# Editing a minibinder against an IS110 family transposase

A helix-borne tryptophan, lying beside the edge of a β-strand, is the landmark of this site on an IS110 family transposase from Oxalobacteraceae.

Target sequence, possibly a single domain: SEEDKMQVWYLGIDVAKAKVDCALRQPDGKHKHKVFDNNRSGFEELHQWLLEREVTELHVCMEATGVYWENIAEYLANQGYVV

Starting binder, 94 residues: MKKKIKTYIFVLSFNKDKEDKDKIKKDTVKLSLIFSDGKKLEEFLKPDKKQHKEILKEFRKIFLLFSKNKETDKPEKIIEIYENLKERFLKIIK

Predicted structure:
Amino acid sequence: SEEDKMQVWYLGIDVAKAKVDCALRQPDGKHKHKVFDNNRSGFEELHQWLLEREVTELHVCMEATGVYWENIAEYLANQGYVV
Amino acid sequence: MKKKIKTYIFVLSFNKDKEDKDKIKKDTVKLSLIFSDGKKLEEFLKPDKKQHKEILKEFRKIFLLFSKNKETDKPEKIIEIYENLKERFLKIIK
């Protein structure tokens, strides 16, 4: 895309055992925040939250204790396609 | 039709002692870059308590690093951002 700044979204995630605290930065610099469960149901809600904004390219940054980041990272990496 | 979100995932993770609120006995911090195809780059760091706080500050500035690399849909540019961040962390520790 020639307009990377307009199409690139940034997602910061503070990962805990039970919850993931997400901050989505829009290309214009505005932020949206939402907390999801750290399980499949919460990951599906996060994915829908991103699709509602027509996100096509996403840079994700996570801070996590232990291994609690692995499930959400795997989920996000594998969600290249949704039918 | 499925929608695809091209995703690059930077992870800063901390080892904790037995997943309790207590820290794991080695103060290990791991920086990871994860690609959509499952490939990973990883670096393990052993900061002291003060260095750990500085690493967190630098990690949180990662969005500034993204804005300096406008062609972020190219894997080599994402790897360059990862290497830059790793270099910053190593300078903090040394």

All structures and outcomes here, whether gains, losses or ties, are computational predictions rather than measurements.

The binder's first strand pairs backbone to backbone with target Thr56 through Gly66, ending near the tryptophan, Trp69. Its first helix lies across target Tyr10, His59, Cys61 and Glu63. All edits are to the binder, and each variant is compared with the parent, the best design so far. Edits carry forward only when a variant becomes the parent.

## What comes of arginine in place of Lys4, glutamate in place of Asn15 and proline in place of Ser36?

Result: The variant ranks far higher and becomes the parent. Arg4 keeps lysine's contact with target Tyr81 and adds hydrogen bonds to that residue and the backbone of target Ala77. Glu15 and Pro36 only graze the target, while binder Thr7 gains contacts with target Leu58 and Gln79. The new bonds may contribute, but no edit is tested alone.

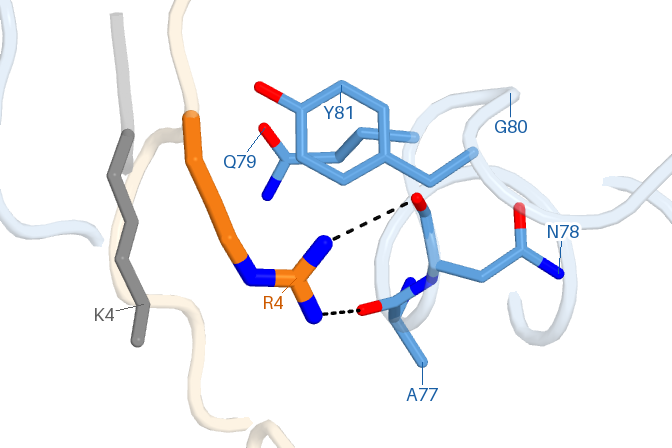
Arginine (orange) in place of Lys4 (gray), with target Ala77 through Tyr81 (blue). Each close-up shows one of several predicted models, with close polar atoms joined by dashes; the discussion ignores those that don't recur across predictions.

## How does the binder fare with asparagine in place of Ser13 and leucine in place of Phe66?

Result: Predicted affinity rises, and both edits carry forward. Serine simply rests against target Trp69; asparagine's amide also hydrogen-bonds to it and to the backbone of target Ala64 and Gly66. Leu66 settles against target Tyr10, which phenylalanine only brushes, and bonds to it through its own backbone. Either edit could account for the gain.

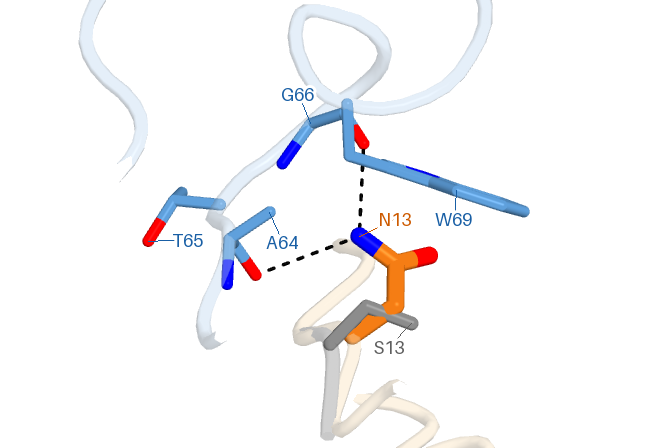
Asparagine in place of Ser13, with target Ala64, Gly66 and Trp69.

## What about valine in place of Ile5 and histidine in place of Phe59?

Result: The calculation strongly disfavors the pair. Ile5 fills a broad patch including target His47, Leu50, Leu51 and Val55, whereas the shorter valine meets target Leu58 and Gln79. His59 of the binder keeps target Cys61 and hydrogen-bonds to Glu63, but loses Met62. Poorer nonpolar coverage at either position is a plausible cause.

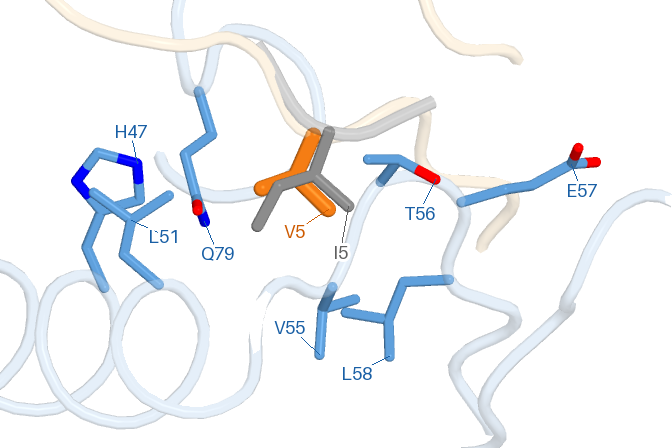
Valine in place of Ile5, with target Leu51, Val55, Leu58 and Gln79.

## What follows from leucine in place of Phe59 and arginine in place of Lys70?

Result: This variant is predicted to bind much more weakly. The Phe59 ring spans target Cys61, Met62 and Glu63, but leucine reaches only Cys61. Arg70 gives a binder loop a new hydrogen bond to the backbone of target Pro27, apparently too little to compensate.

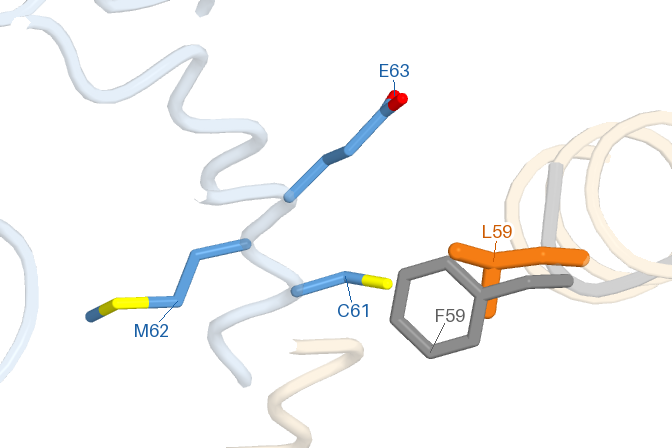
Leucine in place of Phe59, with target Cys61, Met62 and Glu63.

## What happens with tyrosine in place of Ile9 and leucine in place of Phe63?

Result: The design ranks far lower. No reliable bound arrangement emerges, so its contacts are unknown. In the parent, Ile9 sits against target Val60 and Leu76, and Phe63 against target Leu11, Gly12 and Cys61. A bulky, polar-tipped tyrosine may fit that first, nonpolar spot poorly, though leucine could share the blame.

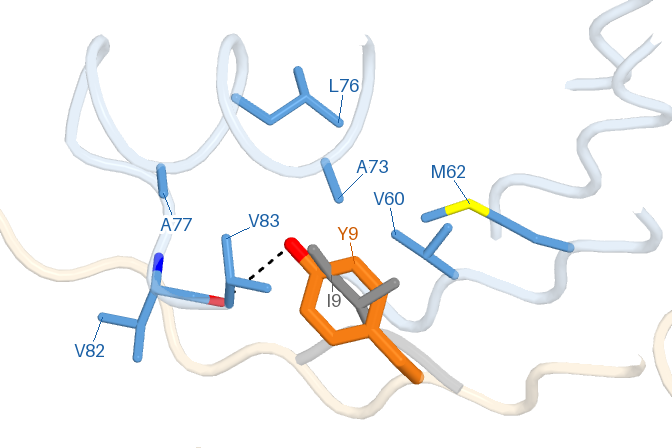
Tyrosine in place of Ile9, with target Val60, Met62, Ala73 and Leu76.

## How do leucine in place of Tyr8, tyrosine in place of Phe10 and isoleucine in place of Thr72 fare?

Result: Together they are expected to hurt. Both strand positions keep their backbone pairing and their contacts with target His59 and Cys61. Ile72, lacking threonine's hydroxyl, still touches His59, but the hydrogen bonds to target Tyr10 and His59 disappear. Binder Ile78 also leaves His59, so the trouble may lie around this loop.

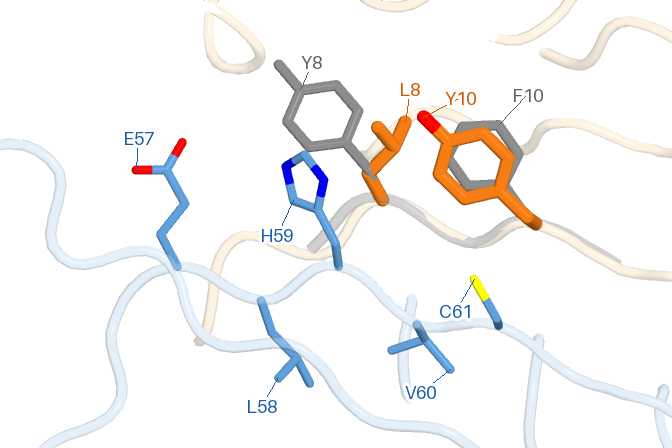
Leucine in place of Tyr8 and tyrosine in place of Phe10, with target Glu57 through Cys61.

## What is the effect of valine in place of both Ile9 and Ile34?

Result: Predicted affinity falls. Each side chain loses a carbon: Val9 keeps target Val60 but trades Leu76 for Met62, and Val34, on the second strand, no longer grazes target Ala73. Shorter reach toward the target helix may be the cost.

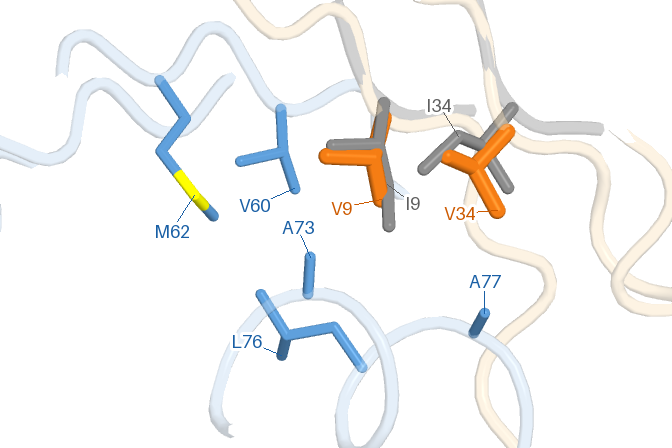
Valine in place of Ile9 and Ile34, with target Val60, Met62, Ala73 and Leu76.

## What about glutamate in place of Leu12, valine in place of Phe14 and methionine in place of Phe59?

Result: The variant is heavily disfavored by the calculation and cannot be placed on the target with confidence. The parent's Leu12 and Phe14 pair with the backbone of target Met62, Ala64 and Gly66, and its Phe59 covers the same strand. Adding a charge while removing rings might unsettle this region, but the effects cannot be separated.

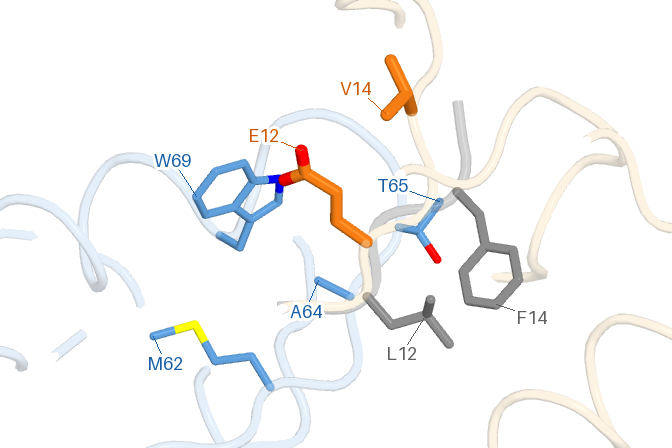
Glutamate in place of Leu12 and valine in place of Phe14, with target Met62, Ala64 and Trp69.

## What comes of leucine in place of Phe10 and alanine in place of Ser67?

Result: The variant ranks about the same, and the parent stays. Leu10 preserves the backbone pairing and the contact with target Cys61, suggesting that a ring is dispensable here. On the first helix, Ala67 still touches target Tyr10 and stops leaning on Arg25, while its backbone bonds to target Arg25 and now His31.

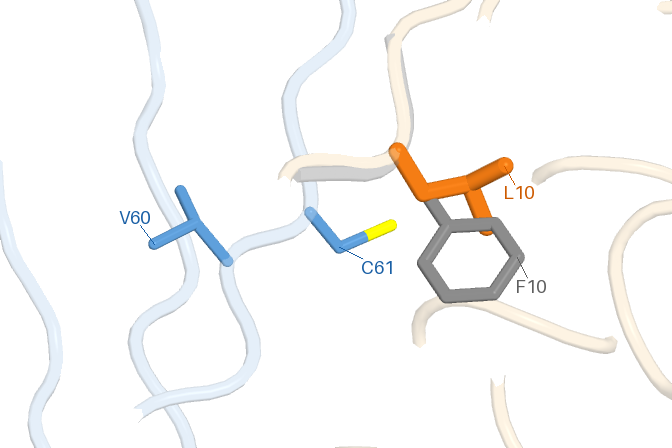
Leucine in place of Phe10, with target Val60 and Cys61.

## How does the binder respond to phenylalanine in place of Arg4 and leucine in place of Thr72?

Result: It is predicted to bind more weakly. Position 4 loses its charge and moves from target Tyr81 to Val82. Leu72, like isoleucine earlier, forfeits the hydrogen bonds to target Tyr10 and His59, and binder Ile78 again parts from His59. The repetition casts suspicion on position 72 without clearing position 4.

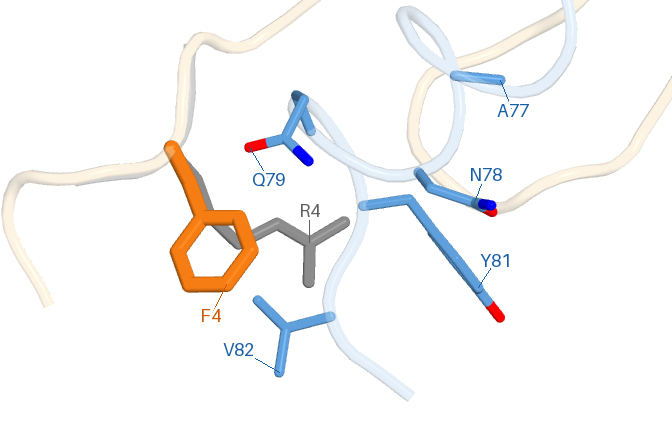
Phenylalanine in place of Arg4, with target Ala77, Tyr81 and Val82.

## What happens with glutamine in place of Asn13 and lysine in place of Arg60?

Result: These conservative edits rank lower. The longer Gln13 still bonds to target Gly66 and Trp69 but misses the Ala64 backbone. Lys60 keeps the positive charge yet loses arginine's salt bridge to target Glu63. Side-chain geometry seems to matter at one or both positions.

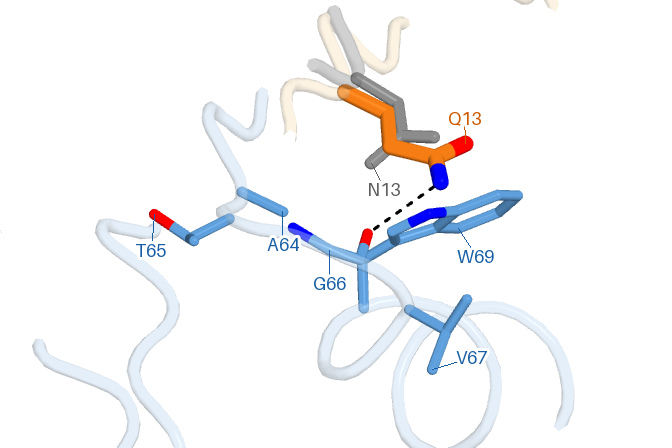
Glutamine in place of Asn13, with target Ala64, Gly66 and Trp69.

## What follows from methionine in place of Phe63 and proline in place of Thr72?

Result: The variant is predicted to bind more tightly and becomes the parent. Met63 keeps target Cys61 but releases Leu11 and Gly12. Pro72 gives up threonine's hydrogen bonds and lies against target Glu57, while binder Lys70 gains a backbone pairing with target Val8. Threonine's bonds thus appear dispensable. Proline's rigid ring may reshape the loop usefully, though methionine could contribute too.

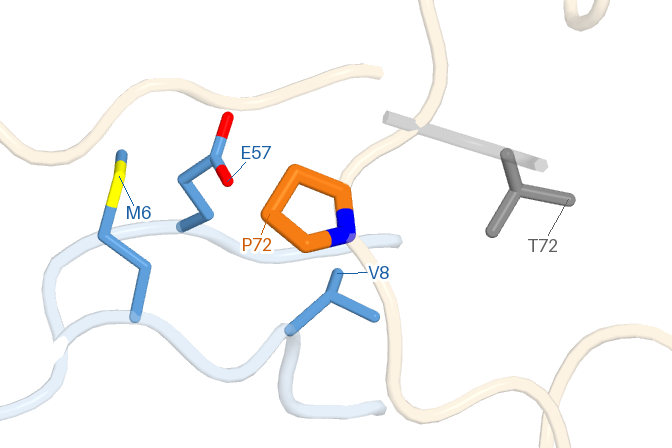
Proline in place of Thr72, with target Met6, Val8 and Glu57 and the old binder laid onto the new pose.

## What about arginine in place of Lys40 and glycine in place of Ile78?

Result: Predicted affinity falls sharply. Arg40, on the third strand, merely skims target Trp69. Glycine removes the side chain resting on target His59, and its flexibility may loosen the binder's second helix. Farther away, binder Arg4 and Ile5 lose hydrogen bonds to target Ala77 and Gln79.

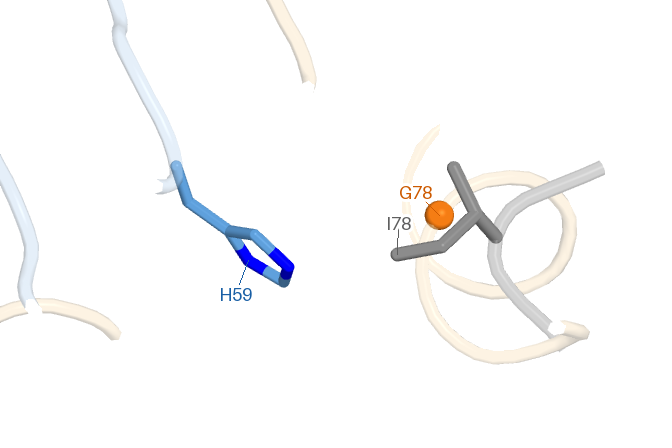
Glycine in place of Ile78, with target His59.

## How does arginine in place of both Lys40 and Glu54 fare?

Result: Predicted affinity is essentially unchanged, so neither edit is kept. Arg40 again skims target Trp69, and binder position 54 makes no lasting contact with either charge. Since Arg40 is tolerated here, Gly78 is the likelier cause of the previous drop.

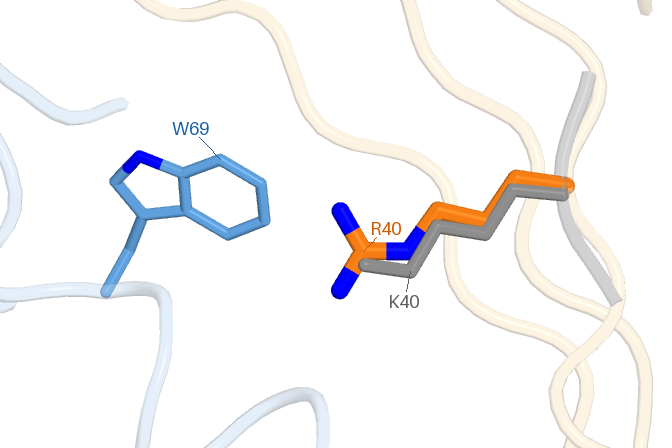
Arginine in place of Lys40, with target Trp69.

## What is the effect of phenylalanine in place of Ile34 and alanine in place of Leu85?

Result: The pair is expected to hurt considerably. Ile34 lightly touches target Trp69, Ala73 and Ala77; phenylalanine presses on Trp69 alone, and binder hydrogen bonds to target Ala77 and Gln79 are lost or rearranged. Position 85 stays off the interface. The ring may crowd the site, or alanine may weaken the binder's own packing.

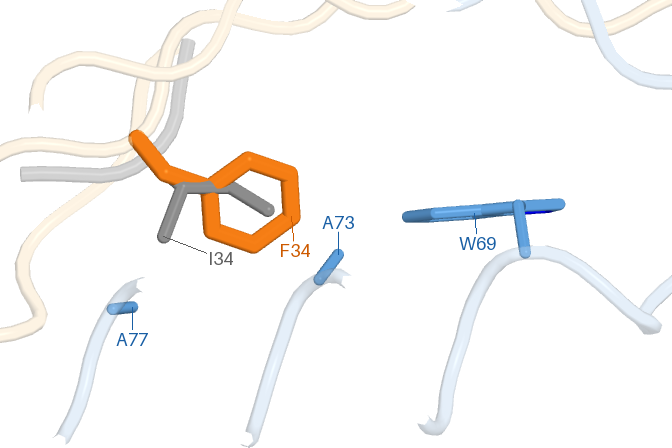
Phenylalanine in place of Ile34, with target Trp69, Ala73 and Ala77.

## What comes of leucine in place of Asp27, arginine in place of Asn69 and leucine in place of Lys86?

Result: The variant ranks far lower. Asn69's faint contacts with target Val8 and His59 vanish, and none of the new side chains holds the target. The binder shifts, its Ile5 losing target Glu57 and Gln79. Contacts at the edited positions do not explain so large a fall.

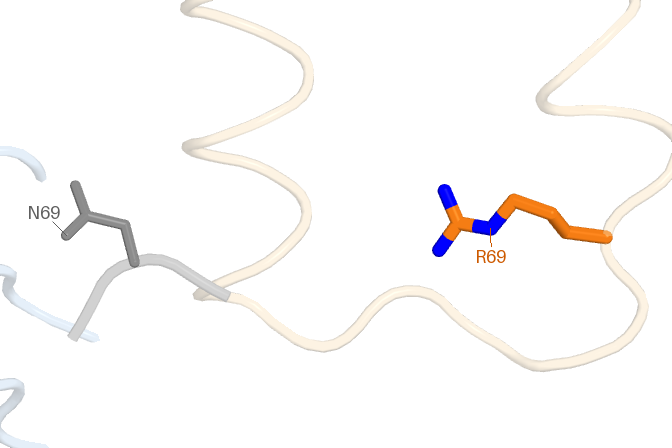
Arginine in place of Asn69, with the old binder laid onto the new pose and no target residue near enough to draw.

## What happens with leucine in place of Phe59 and phenylalanine in place of Glu71?

Result: Predicted affinity falls steeply, and no dependable complex emerges. In the parent, Phe59 covers target Cys61 and Glu63, while Glu71 hardly reaches target Val8. Every variant replacing Phe59 ranks far lower, suggesting that its ring matters, although each carries other edits.

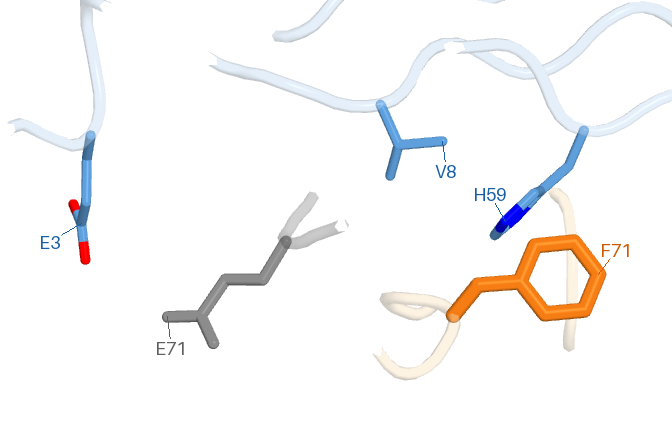
Phenylalanine in place of Glu71, with target Glu3, Val8 and His59 and the variant laid onto the parent's pose.

## How do leucine in place of Ile9, valine in place of Asn13 and serine in place of Ile78 fare?

Result: The calculation strongly disfavors them. Leu9 gains target Met62 but loses Leu76 and Ala77. Val13 still meets target Trp69 but has no amide to bond with the Ala64 and Gly66 backbone. Small, polar Ser78 scarcely reaches target His59. Any of these losses could matter.

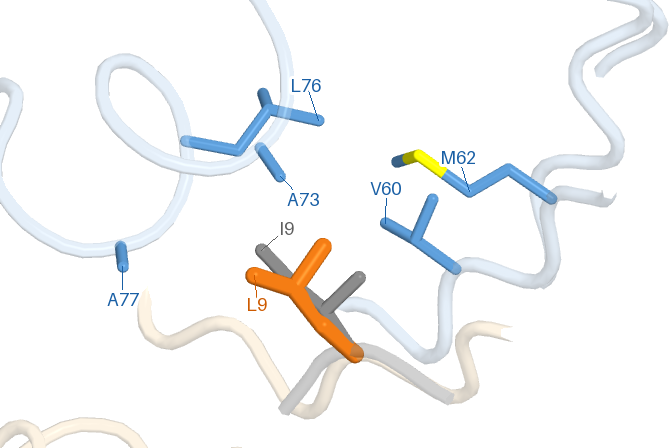
Leucine in place of Ile9, with target Val60, Met62, Leu76 and Ala77.

## What about phenylalanine in place of Ile34, arginine in place of Leu45 and leucine in place of Lys86?

Result: This design is predicted to bind far more weakly. Phe34 again leans on target Trp69, Leu86 picks up target His59, and position 45 remains out of contact. The binder shifts, however, losing hydrogen bonds to target Ala77 and Gln79. Both Phe34 variants disturb those bonds, hinting that the ring is too large.

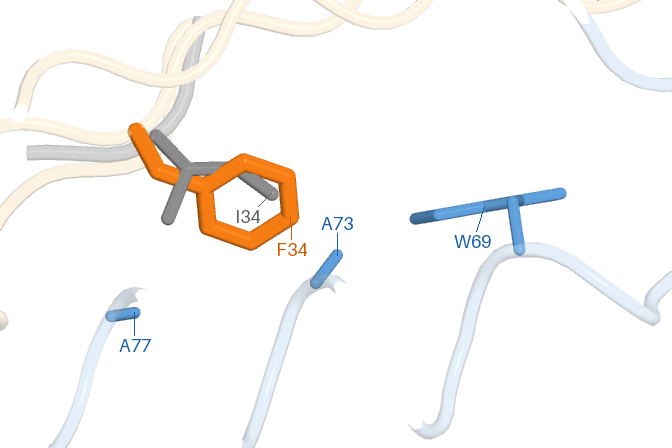
Phenylalanine in place of Ile34, beside target Trp69, Ala73 and Ala77.

## Which design ranks highest?

The best design ranks far above the start. It carries arginine in place of Lys4, asparagine in place of Ser13, glutamate in place of Asn15, proline in place of Ser36, methionine in place of Phe63, leucine in place of Phe66 and proline in place of Thr72.

Final binder: MKKRIKTYIFVLNFEKDKEDKDKIKKDTVKLSLIFPDGKKLEEFLKPDKKQHKEILKEFRKIMLLLSKNKEPDKPEKIIEIYENLKERFLKIIK

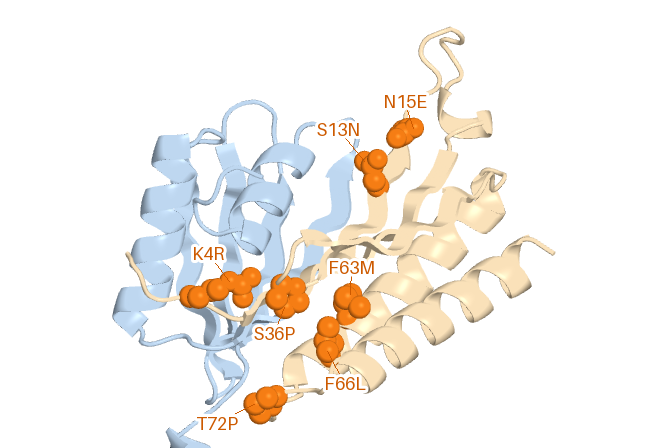
The final complex, with the target pale blue, the binder pale orange and side chains that differ from the start as orange spheres.

## What does this target want from a binder?

The predictions favor a strand, binder Lys6 through Phe14, paired with the target backbone and supported by closely fitted side chains. Because edits come in groups, individual preferences are inferences. Isoleucine suits position 5, against target Leu50, Leu51 and Val55, and position 9, between target Val60 and the Ala73 helix. Asparagine at 13 offers a short amide to the backbone beside target Trp69, and arginine at 4 reaches the backbone of target Ala77.

On the binder's helices, the calculation favors phenylalanine at 59 over target Cys61 and Glu63, arginine at 60 for the salt bridge, and nonpolar Met63, Leu66 and Ile78 around target Cys61, Tyr10 and His59. Proline suits loop position 72.

The predictions argue against replacing binder Phe59, shrinking Ile5 or Ile78, reshaping Ile9, lengthening or removing the Asn13 amide, and putting a ring at 34 or leucine or isoleucine at 72. A new contact at the rim seldom appears to repay the loss of an established one.